# Designing a minibinder against a YokE-like PH domain

The target is a YokE-like PH domain-containing protein from Macrococcus.

Target sequence: MSVETSTSLRPDEQIIFKTEGAMQYGDDLYTSYPGFITLTNQRIFWSAVGLLKGKEVENSFELNDIKTVKFGSMIINHRLVIYLKNGDSHLINQIDKKAGREFVNKVNQLLL

Starting binder sequence: QDYDKYFEGLSLEDLQSIQKAIDKFMADYIKKPLTKEEADKLEKDLVKFIRKEFKDDPELAEKVIKSVRAFIYAMFLN

Modelled complex:
């Protein structure tokens, strides 16, 4: 059985690490959508849980555009932040602590 | 790991409430890299907010402050 995602991989693209995470949209605490954050050999992308029909994956970040990725734990919300070279940032909330630290470690290996 | 240790004895609902209050304060700050000076100001302002918010339970306030300082270091100063 094959697993289909809402974001198709490119011909030479391979998944390195994938974990659950909620993409934050907007400035308030309530605009965070559950999904998966995926690291490949080419990019980081976020995809929706259950293939949100009519909503495409909008958050794909080429490795070359990424300045750094940080993981921080606070109280019970553990989050990943993708800082882009252009000054923009993107938050992924509700990430498991172990998975979040591994995600950052693997990204850092690719950005070296 | 140290967060769980500091917060033993609180319900999940209590922890979520504390997290929500801090997140509301921090929402705009964690969307961009901060300079050391900006991170220091954030830390000072958050410490003041937490002590005021939890003035009736100073022991809890200090536990929350420790978690927040560790977070600020990890996100902005590491």
């Amino acid at each position: 059985m094959s697993v289909e995602t809402s974001t198709s991989l490119r011909p030479d693209e391979q998944i390195i690490f994938k974990t659950e995470g909620a993409m934050q949209y907007g400035d308030d605490l309530y605009t965070s959508y559950p999904g998966f954050i995926t690291l490949t050999n080419q990019r980081i992308f976020w995809s929706a849980v259950g293939l949100l029909k009519g909503k495409e994956v909008e958050n794909s970040f080429e490795l070359n555009d990424i300045k750094t990725v940080k993981f921080g734990s606070m109280i019970i919300n553990h989050r990943l932040v993708i800082y882009l070279k252009n000054g923009d940032s993107h938050l992924i909330n509700q990430i498991d602590k172990k998975a979040g630290r591994e995600f950052v470690n693997k990204v850092n290996q690719l950005l070296l | 790991q140290d967060y769980d240790k500091y917060f033993e004895g609180l319900s999940l609902e209590d922890l979520q409430s504390i997290q929500k209050a801090i997140d509301k304060f921090m929402a705009d700050y964690i969307k961009k890299p901060l300079t050391k000076e900006e991170a220091d100001k954030l830390e000072k302002d958050l410490v003041k907010f937490i002590r005021k918010e939890f003035k009736d339970d100073p022991e809890l306030a200090e536990k929350v402050i420790k978690s927040v300082r560790a977070f600020i270091y990890a996100m902005f100063l590491n």

All structures and binding changes here are predictions from a computational model, not measurements.

## 1. Q19W

Problem: The starting binder is the first reference. What happens when Q19W puts tryptophan in its helix 2?

Solution: Binding is predicted to diminish sharply. Binder Q19 rests against target I76 and N77 and hydrogen-bonds to their backbone, whereas the variant has no reliable pose. A bulky indole probably cannot reproduce the slim amide's fit. Q19 stays.

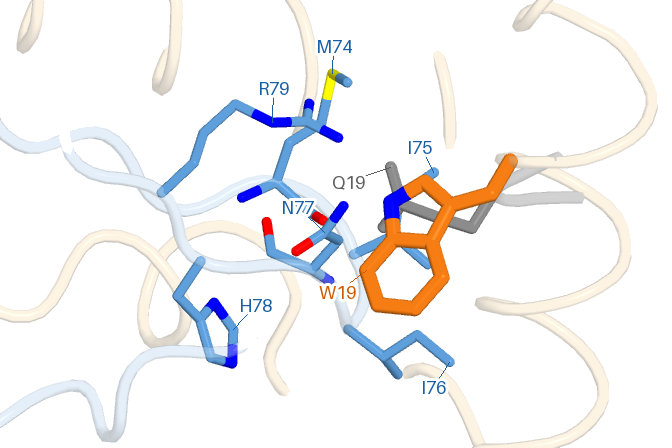
Q19W overlaid on the reference pose, with the old side chain gray, the new one orange and target M74 through R79 blue. Throughout, dashed lines are the polar contacts of just the one model drawn; the text follows the consensus of the predictions, so the two can differ.

## 2. K24Q

Problem: Does removing a positive charge from binder helix 2 with K24Q matter?

Solution: Predicted binding is essentially unchanged. Neither lysine nor glutamine keeps a lasting contact with the target, which likely explains the indifference. The reference stands.

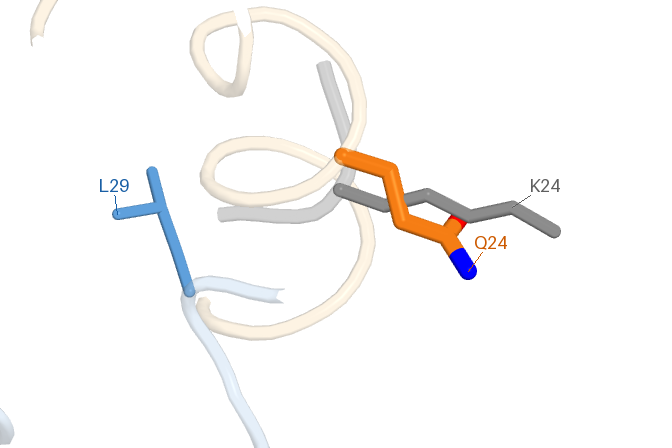
K24Q with target L29.

## 3. K24L/M26A

Problem: How does the binder fare with K24L/M26A, both in helix 2?

Solution: The pair is predicted to diminish binding greatly and is dropped. Binder M26 lies against target M74 in the reference, but this design cannot be placed with confidence. Since position 24 tolerates glutamine, losing methionine's long nonpolar chain is the likelier cause, though neither substitution is tested alone.

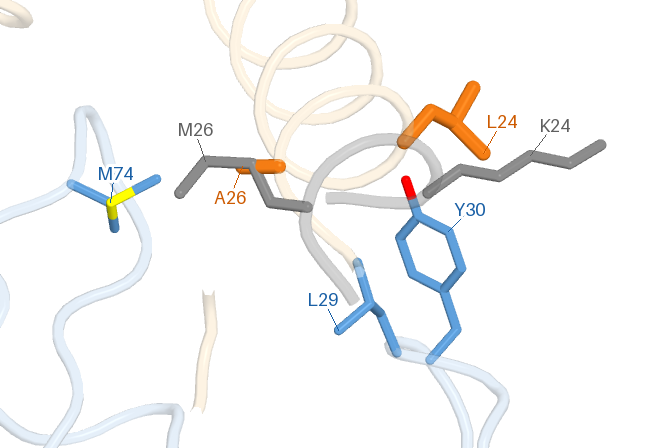
K24L/M26A with target L29, Y30 and M74.

## 4. D23H/V64I

Problem: What follows from D23H/V64I, in binder helices 2 and 4?

Solution: Predicted binding diminishes steeply, so the reference remains. Binder D23 forms a salt bridge with target R79 and touches target L29, while binder V64 only grazes target I75. No dependable pose emerges for the variant. Histidine may fit poorly beside the arginine, although the larger isoleucine could contribute.

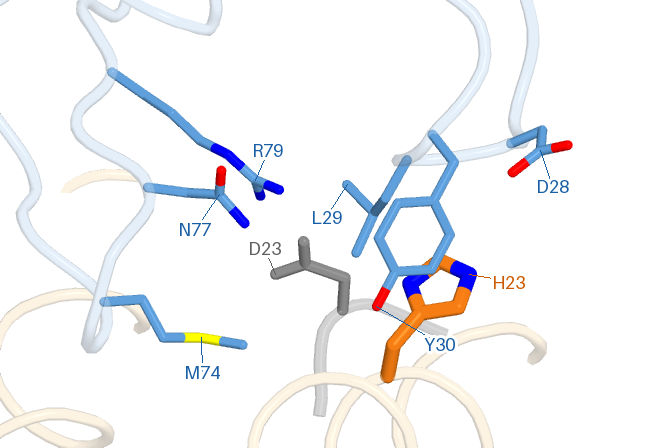
D23H with target L29, Y30, N77 and R79.

## 5. I22G/K24A

Problem: I22G/K24A trims two side chains from binder helix 2. What is the effect?

Solution: This design is predicted to diminish binding severely and is set aside. Binder I22 normally meets target M74, and the variant has no convincing pose. Glycine removes that hydrophobic surface and tends to loosen helices, making it a stronger suspect than alanine at the unengaged position 24.

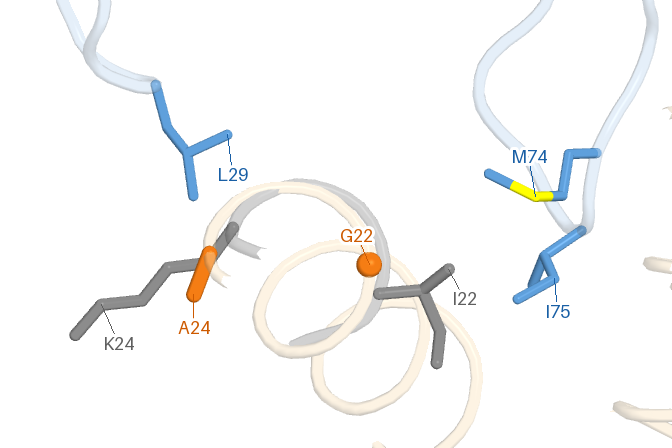
I22G/K24A overlaid on the reference pose, with target L29, M74 and I75.

## 6. L12W/Q19W

Problem: What do two tryptophans, L12W/Q19W, do in binder helix 2?

Solution: They are predicted to diminish binding heavily, and neither is kept. Binder L12 only brushes target I76, while binder Q19 bonds to the backbone there. The variant's placement is uncertain. Q19W alone already gives such a loss, so little can be learned about L12W.

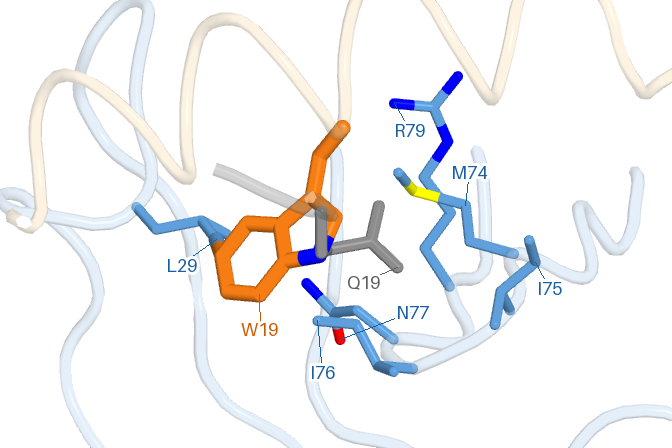
Q19W with target M74, I75, I76 and N77.

## 7. F7M/D23W

Problem: How does F7M/D23W, in binder helices 1 and 2, compare with the reference?

Solution: Modelled binding is greatly diminished, and the reference holds. Binder F7 contacts target I75 and binder D23 pairs with target R79, but the variant yields no trustworthy pose. As in design 4, a ring at position 23 may be unsuitable, though both designs include a second substitution.

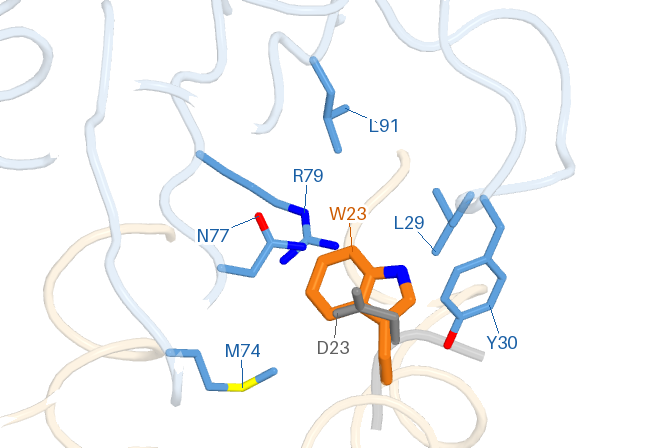
D23W with target L29, Y30, N77 and R79.

## 8. A27Y

Problem: A27Y enlarges a small side chain in binder helix 2. How does binding respond?

Solution: The substitution is predicted to boost binding. Alanine makes no stable contact, whereas tyrosine hydrogen-bonds to target Q24 and lies against target D27 and L29. Its ring and hydroxyl apparently reach a partly polar surface that alanine cannot. Elsewhere, binder M75 gains contact with target Y83, and binder N78 adds a hydrogen bond to target K70. This design becomes the reference.

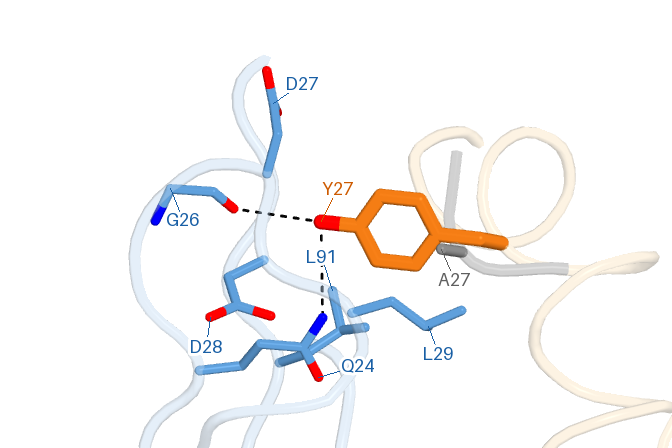
A27Y with target Q24, D27 and L29.

## 9. D2V/F7Y

Problem: What results from D2V/F7Y, in the binder's opening loop and helix 1?

Solution: Binding is predicted to diminish, so both are discarded. Binder D2 hydrogen-bonds with target H78 and K97, despite sitting near the like-charged target D96. Valine loses these contacts, while binder Y7 still meets target I75. That suggests D2V is responsible, without isolating it.

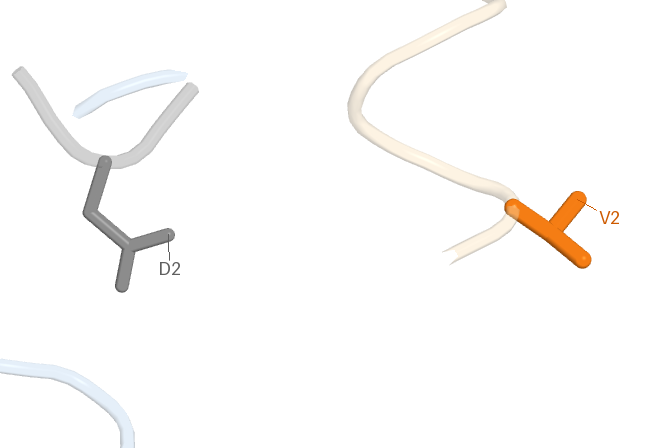
D2V with the old binder overlaid on the new pose and no target residue close enough to draw.

## 10. P33E/F71Y

Problem: P33E/F71Y alters the binder loop after helix 2 and a ring in helix 4. What is the outcome?

Solution: Together they are predicted to boost binding strongly, giving a new reference. Binder E33 keeps proline's contact with target Y83 and adds a salt bridge to target K67. Binder Y71 still covers target G72, S73 and M74, but no longer R79.

Binder Y27 also gains a hydrogen bond to the backbone of target L29, and binder K31 gains one to target Q24, while the extra contacts of binder M75 and N78 from design 8 lapse. The new charge pair is a plausible explanation, but the credit cannot be divided.

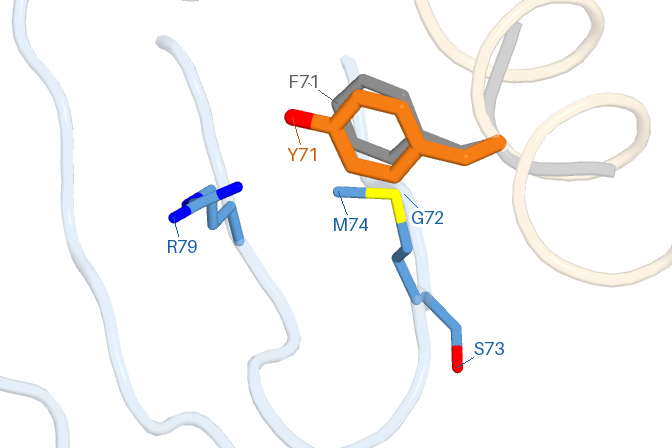
F71Y with target G72, S73, M74 and R79.

## 11. L15F

Problem: What does an aromatic ring do when L15F introduces it into binder helix 2?

Solution: It is predicted to diminish binding markedly. Both side chains touch target I76, but binder Y27 loses its bond to the target L29 backbone and binder I30 leaves target L91. The larger ring may shift the helix, disturbing distant contacts. L15 is retained.

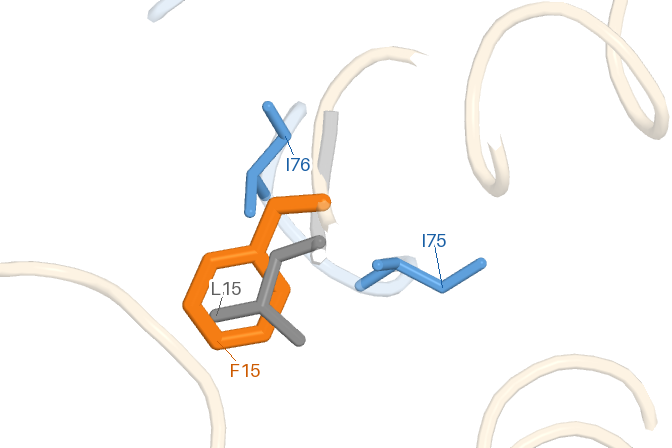
L15F with target I75 and I76.

## 12. K31P

Problem: How does K31P, in the loop after binder helix 2, affect the design?

Solution: Computed binding diminishes sharply, so K31 stays. Proline preserves the backbone hydrogen bond to target S89 and contact with target L91, but loses lysine's bond to target Q24. The bond from binder Y27 to target L29 also goes. A long, flexible hydrogen-bond donor seems better suited here.

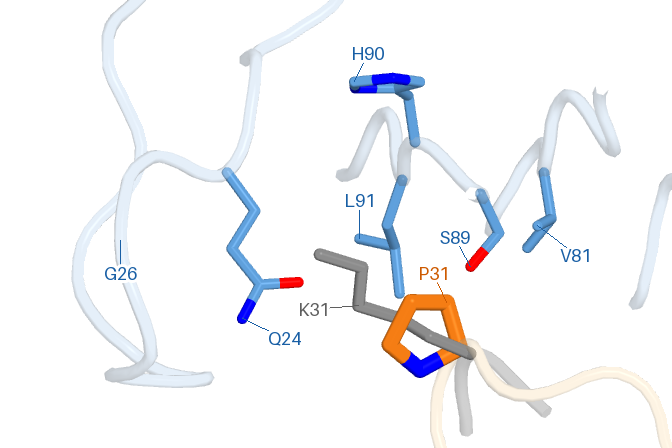
K31P with target Q24, S89 and L91.

## 13. K32R/A74F

Problem: What comes of K32R/A74F, in that same binder loop and helix 4?

Solution: The combination is predicted to diminish binding and is not adopted. Binder R32 keeps the backbone bond to target Y83, and binder F74, like alanine, only skims target K70 and F71. Binder D23 gains contact with target Y30, but binder Y27 loses its bond to target L29. The local contacts do not explain the decline.

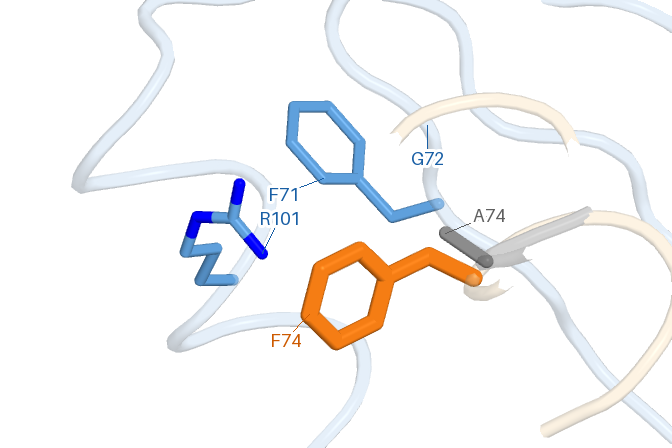
A74F with target F71, G72 and R101.

## 14. M26L

Problem: M26L exchanges one hydrophobic side chain for another in binder helix 2. Does binding change?

Solution: Yes, it is predicted to diminish, and M26 remains. Leucine still reaches target M74, yet binder Y27 loses its bond to target L29 and binder I30 parts from target L91. Unbranched methionine may let the helix settle more favorably.

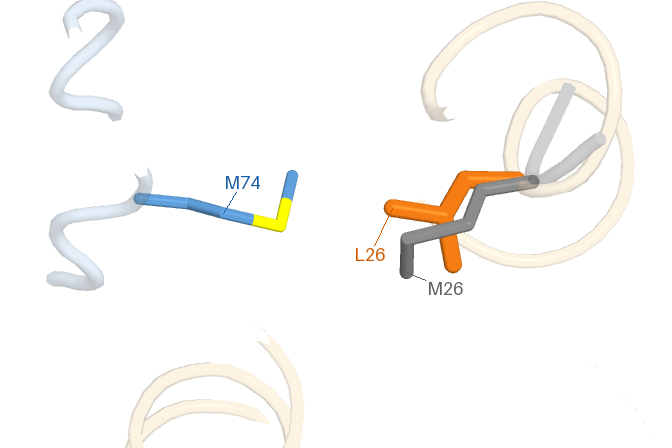
M26L with target M74.

## 15. L15Y

Problem: How does a hydroxyl-bearing ring fare with L15Y, in binder helix 2?

Solution: Predicted binding is much diminished, leaving the reference unchanged. Tyrosine maintains contact with target I76, and binder Q19 now touches target M74, but the bond between binder Y27 and target L29 disappears. Taken with L15F, this suggests aromatic rings fit this position poorly.

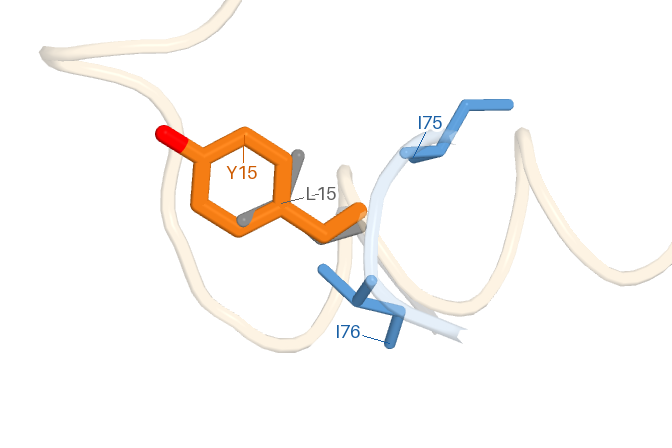
L15Y with target I75 and I76.

## 16. D2L/L12A

Problem: What is the effect of D2L/L12A, in the binder's opening loop and helix 2?

Solution: These substitutions are predicted to diminish binding greatly and are rejected. Binder L2 lacks aspartate's backbone bond to target H78, and binder A12 gives up a faint contact with target I76. Binder Y3 also leaves target I76, and binder D4 loses its salt bridge to target K97. The binder's N-terminal region seems to loosen, though either substitution could contribute.

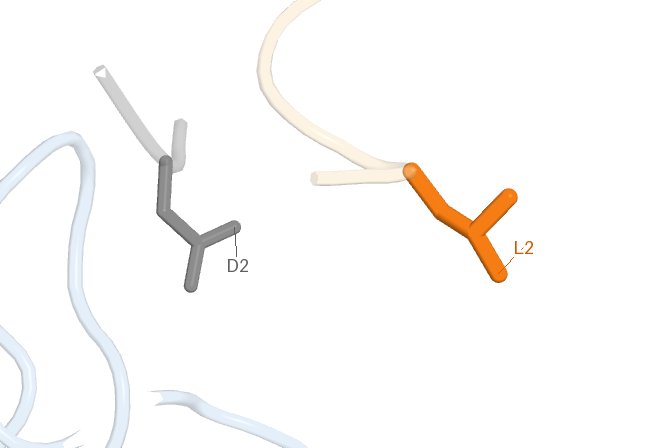
D2L with the old binder overlaid on the new pose and no target residue near enough to show.

## 17. I30V/A74F

Problem: I30V/A74F shortens a side chain in binder helix 2 and enlarges one in helix 4. What follows?

Solution: Binding is expected to diminish steeply, so neither carries forward. Binder I30 nestles against target L29, R79 and L91, whereas valine makes only glancing contacts. Binder F74 stays marginal, and binder Y27 again loses its bond to target L29. Design 13 shares A74F and suffers less, hinting that the shorter valine is costly.

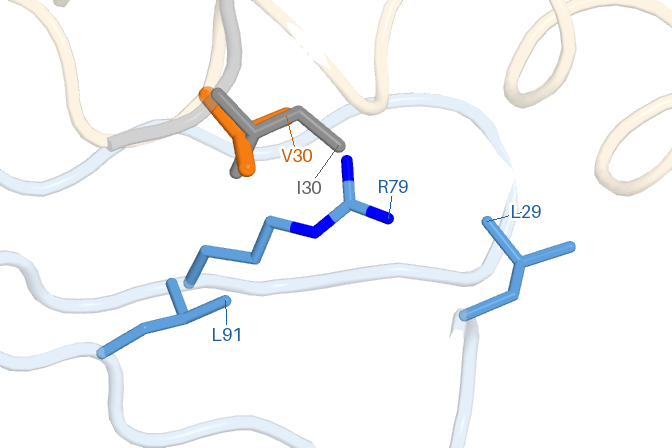
I30V with target L29, R79 and L91.

## 18. D23N/K24D

Problem: What happens when D23N/K24D moves a negative charge one position along binder helix 2?

Solution: The pair is predicted to boost binding and becomes the reference. Binder N23 trades the salt bridge for hydrogen bonds to target N77 and R79, and also engages target Y30. Binder D24 hydrogen-bonds to that tyrosine, which lysine scarcely reaches. Binder Q19 and Y71 gain bonds to target N77 and R79 respectively, although binder I30 loses contact with target L91.

The salt bridge thus appears dispensable, and the trouble with histidine and tryptophan at position 23 may be shape more than charge. Neither substitution can be credited alone.

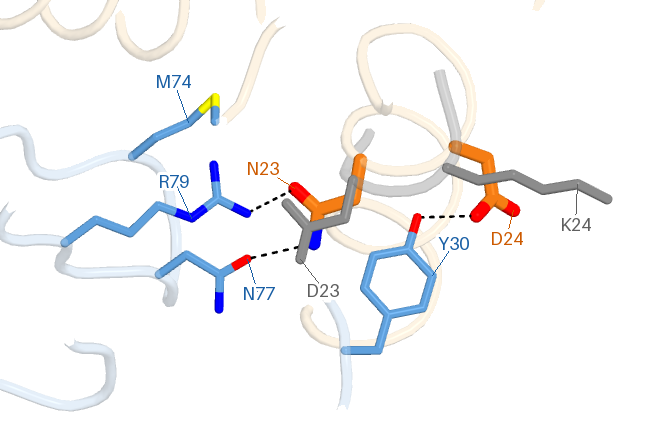
D23N/K24D with target Y30, M74, N77 and R79.

## What this target wants from a binder

The best design overall carries D23N/K24D/A27Y/P33E/F71Y and is predicted to bind far better than the start.

Final sequence: QDYDKYFEGLSLEDLQSIQKAINDFMYDYIKKELTKEEADKLEKDLVKFIRKEFKDDPELAEKVIKSVRAYIYAMFLN

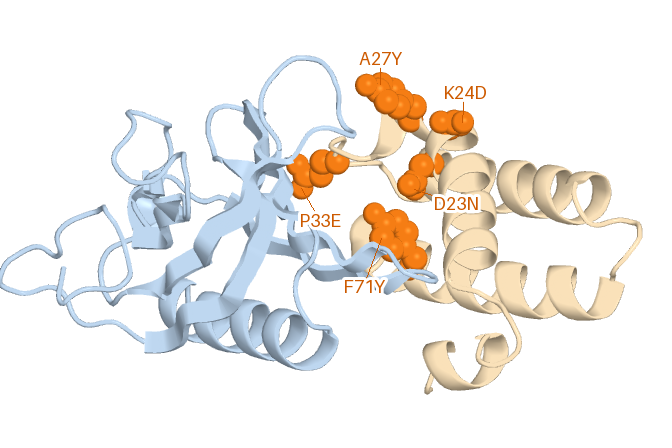
The final complex, with the target pale blue, the binder pale orange and side chains that differ from the start as orange spheres.

The predictions favor a close hydrophobic fit around target M74, I75 and I76, supplied by binder F7, L15, I22, V68 and Y71. Binder Q19 and S67 add hydrogen bonds to the target backbone there. Methionine is preferred to leucine at binder position 26, although it is not among the final design's main contacts.

Around target L29, Y30, N77 and R79, they favor compact polar side chains at binder positions 23 and 24, tyrosine at 27 and isoleucine at 30. In the binder's following loop, lysine at 31 reaches target Q24, the backbone at 32 bonds to target Y83, and glutamate at 33, introduced together with Y71, pairs with target K67. Binder M75 and N78 complete the interface near target K70.

The predictions disfavor aromatic rings at binder position 15, tryptophan at 19 and proline at 31. Less certainly, because the evidence comes from paired substitutions, they also argue against rings at 23, nonpolar replacements for D2, and shorter side chains at 22, 26 and 30.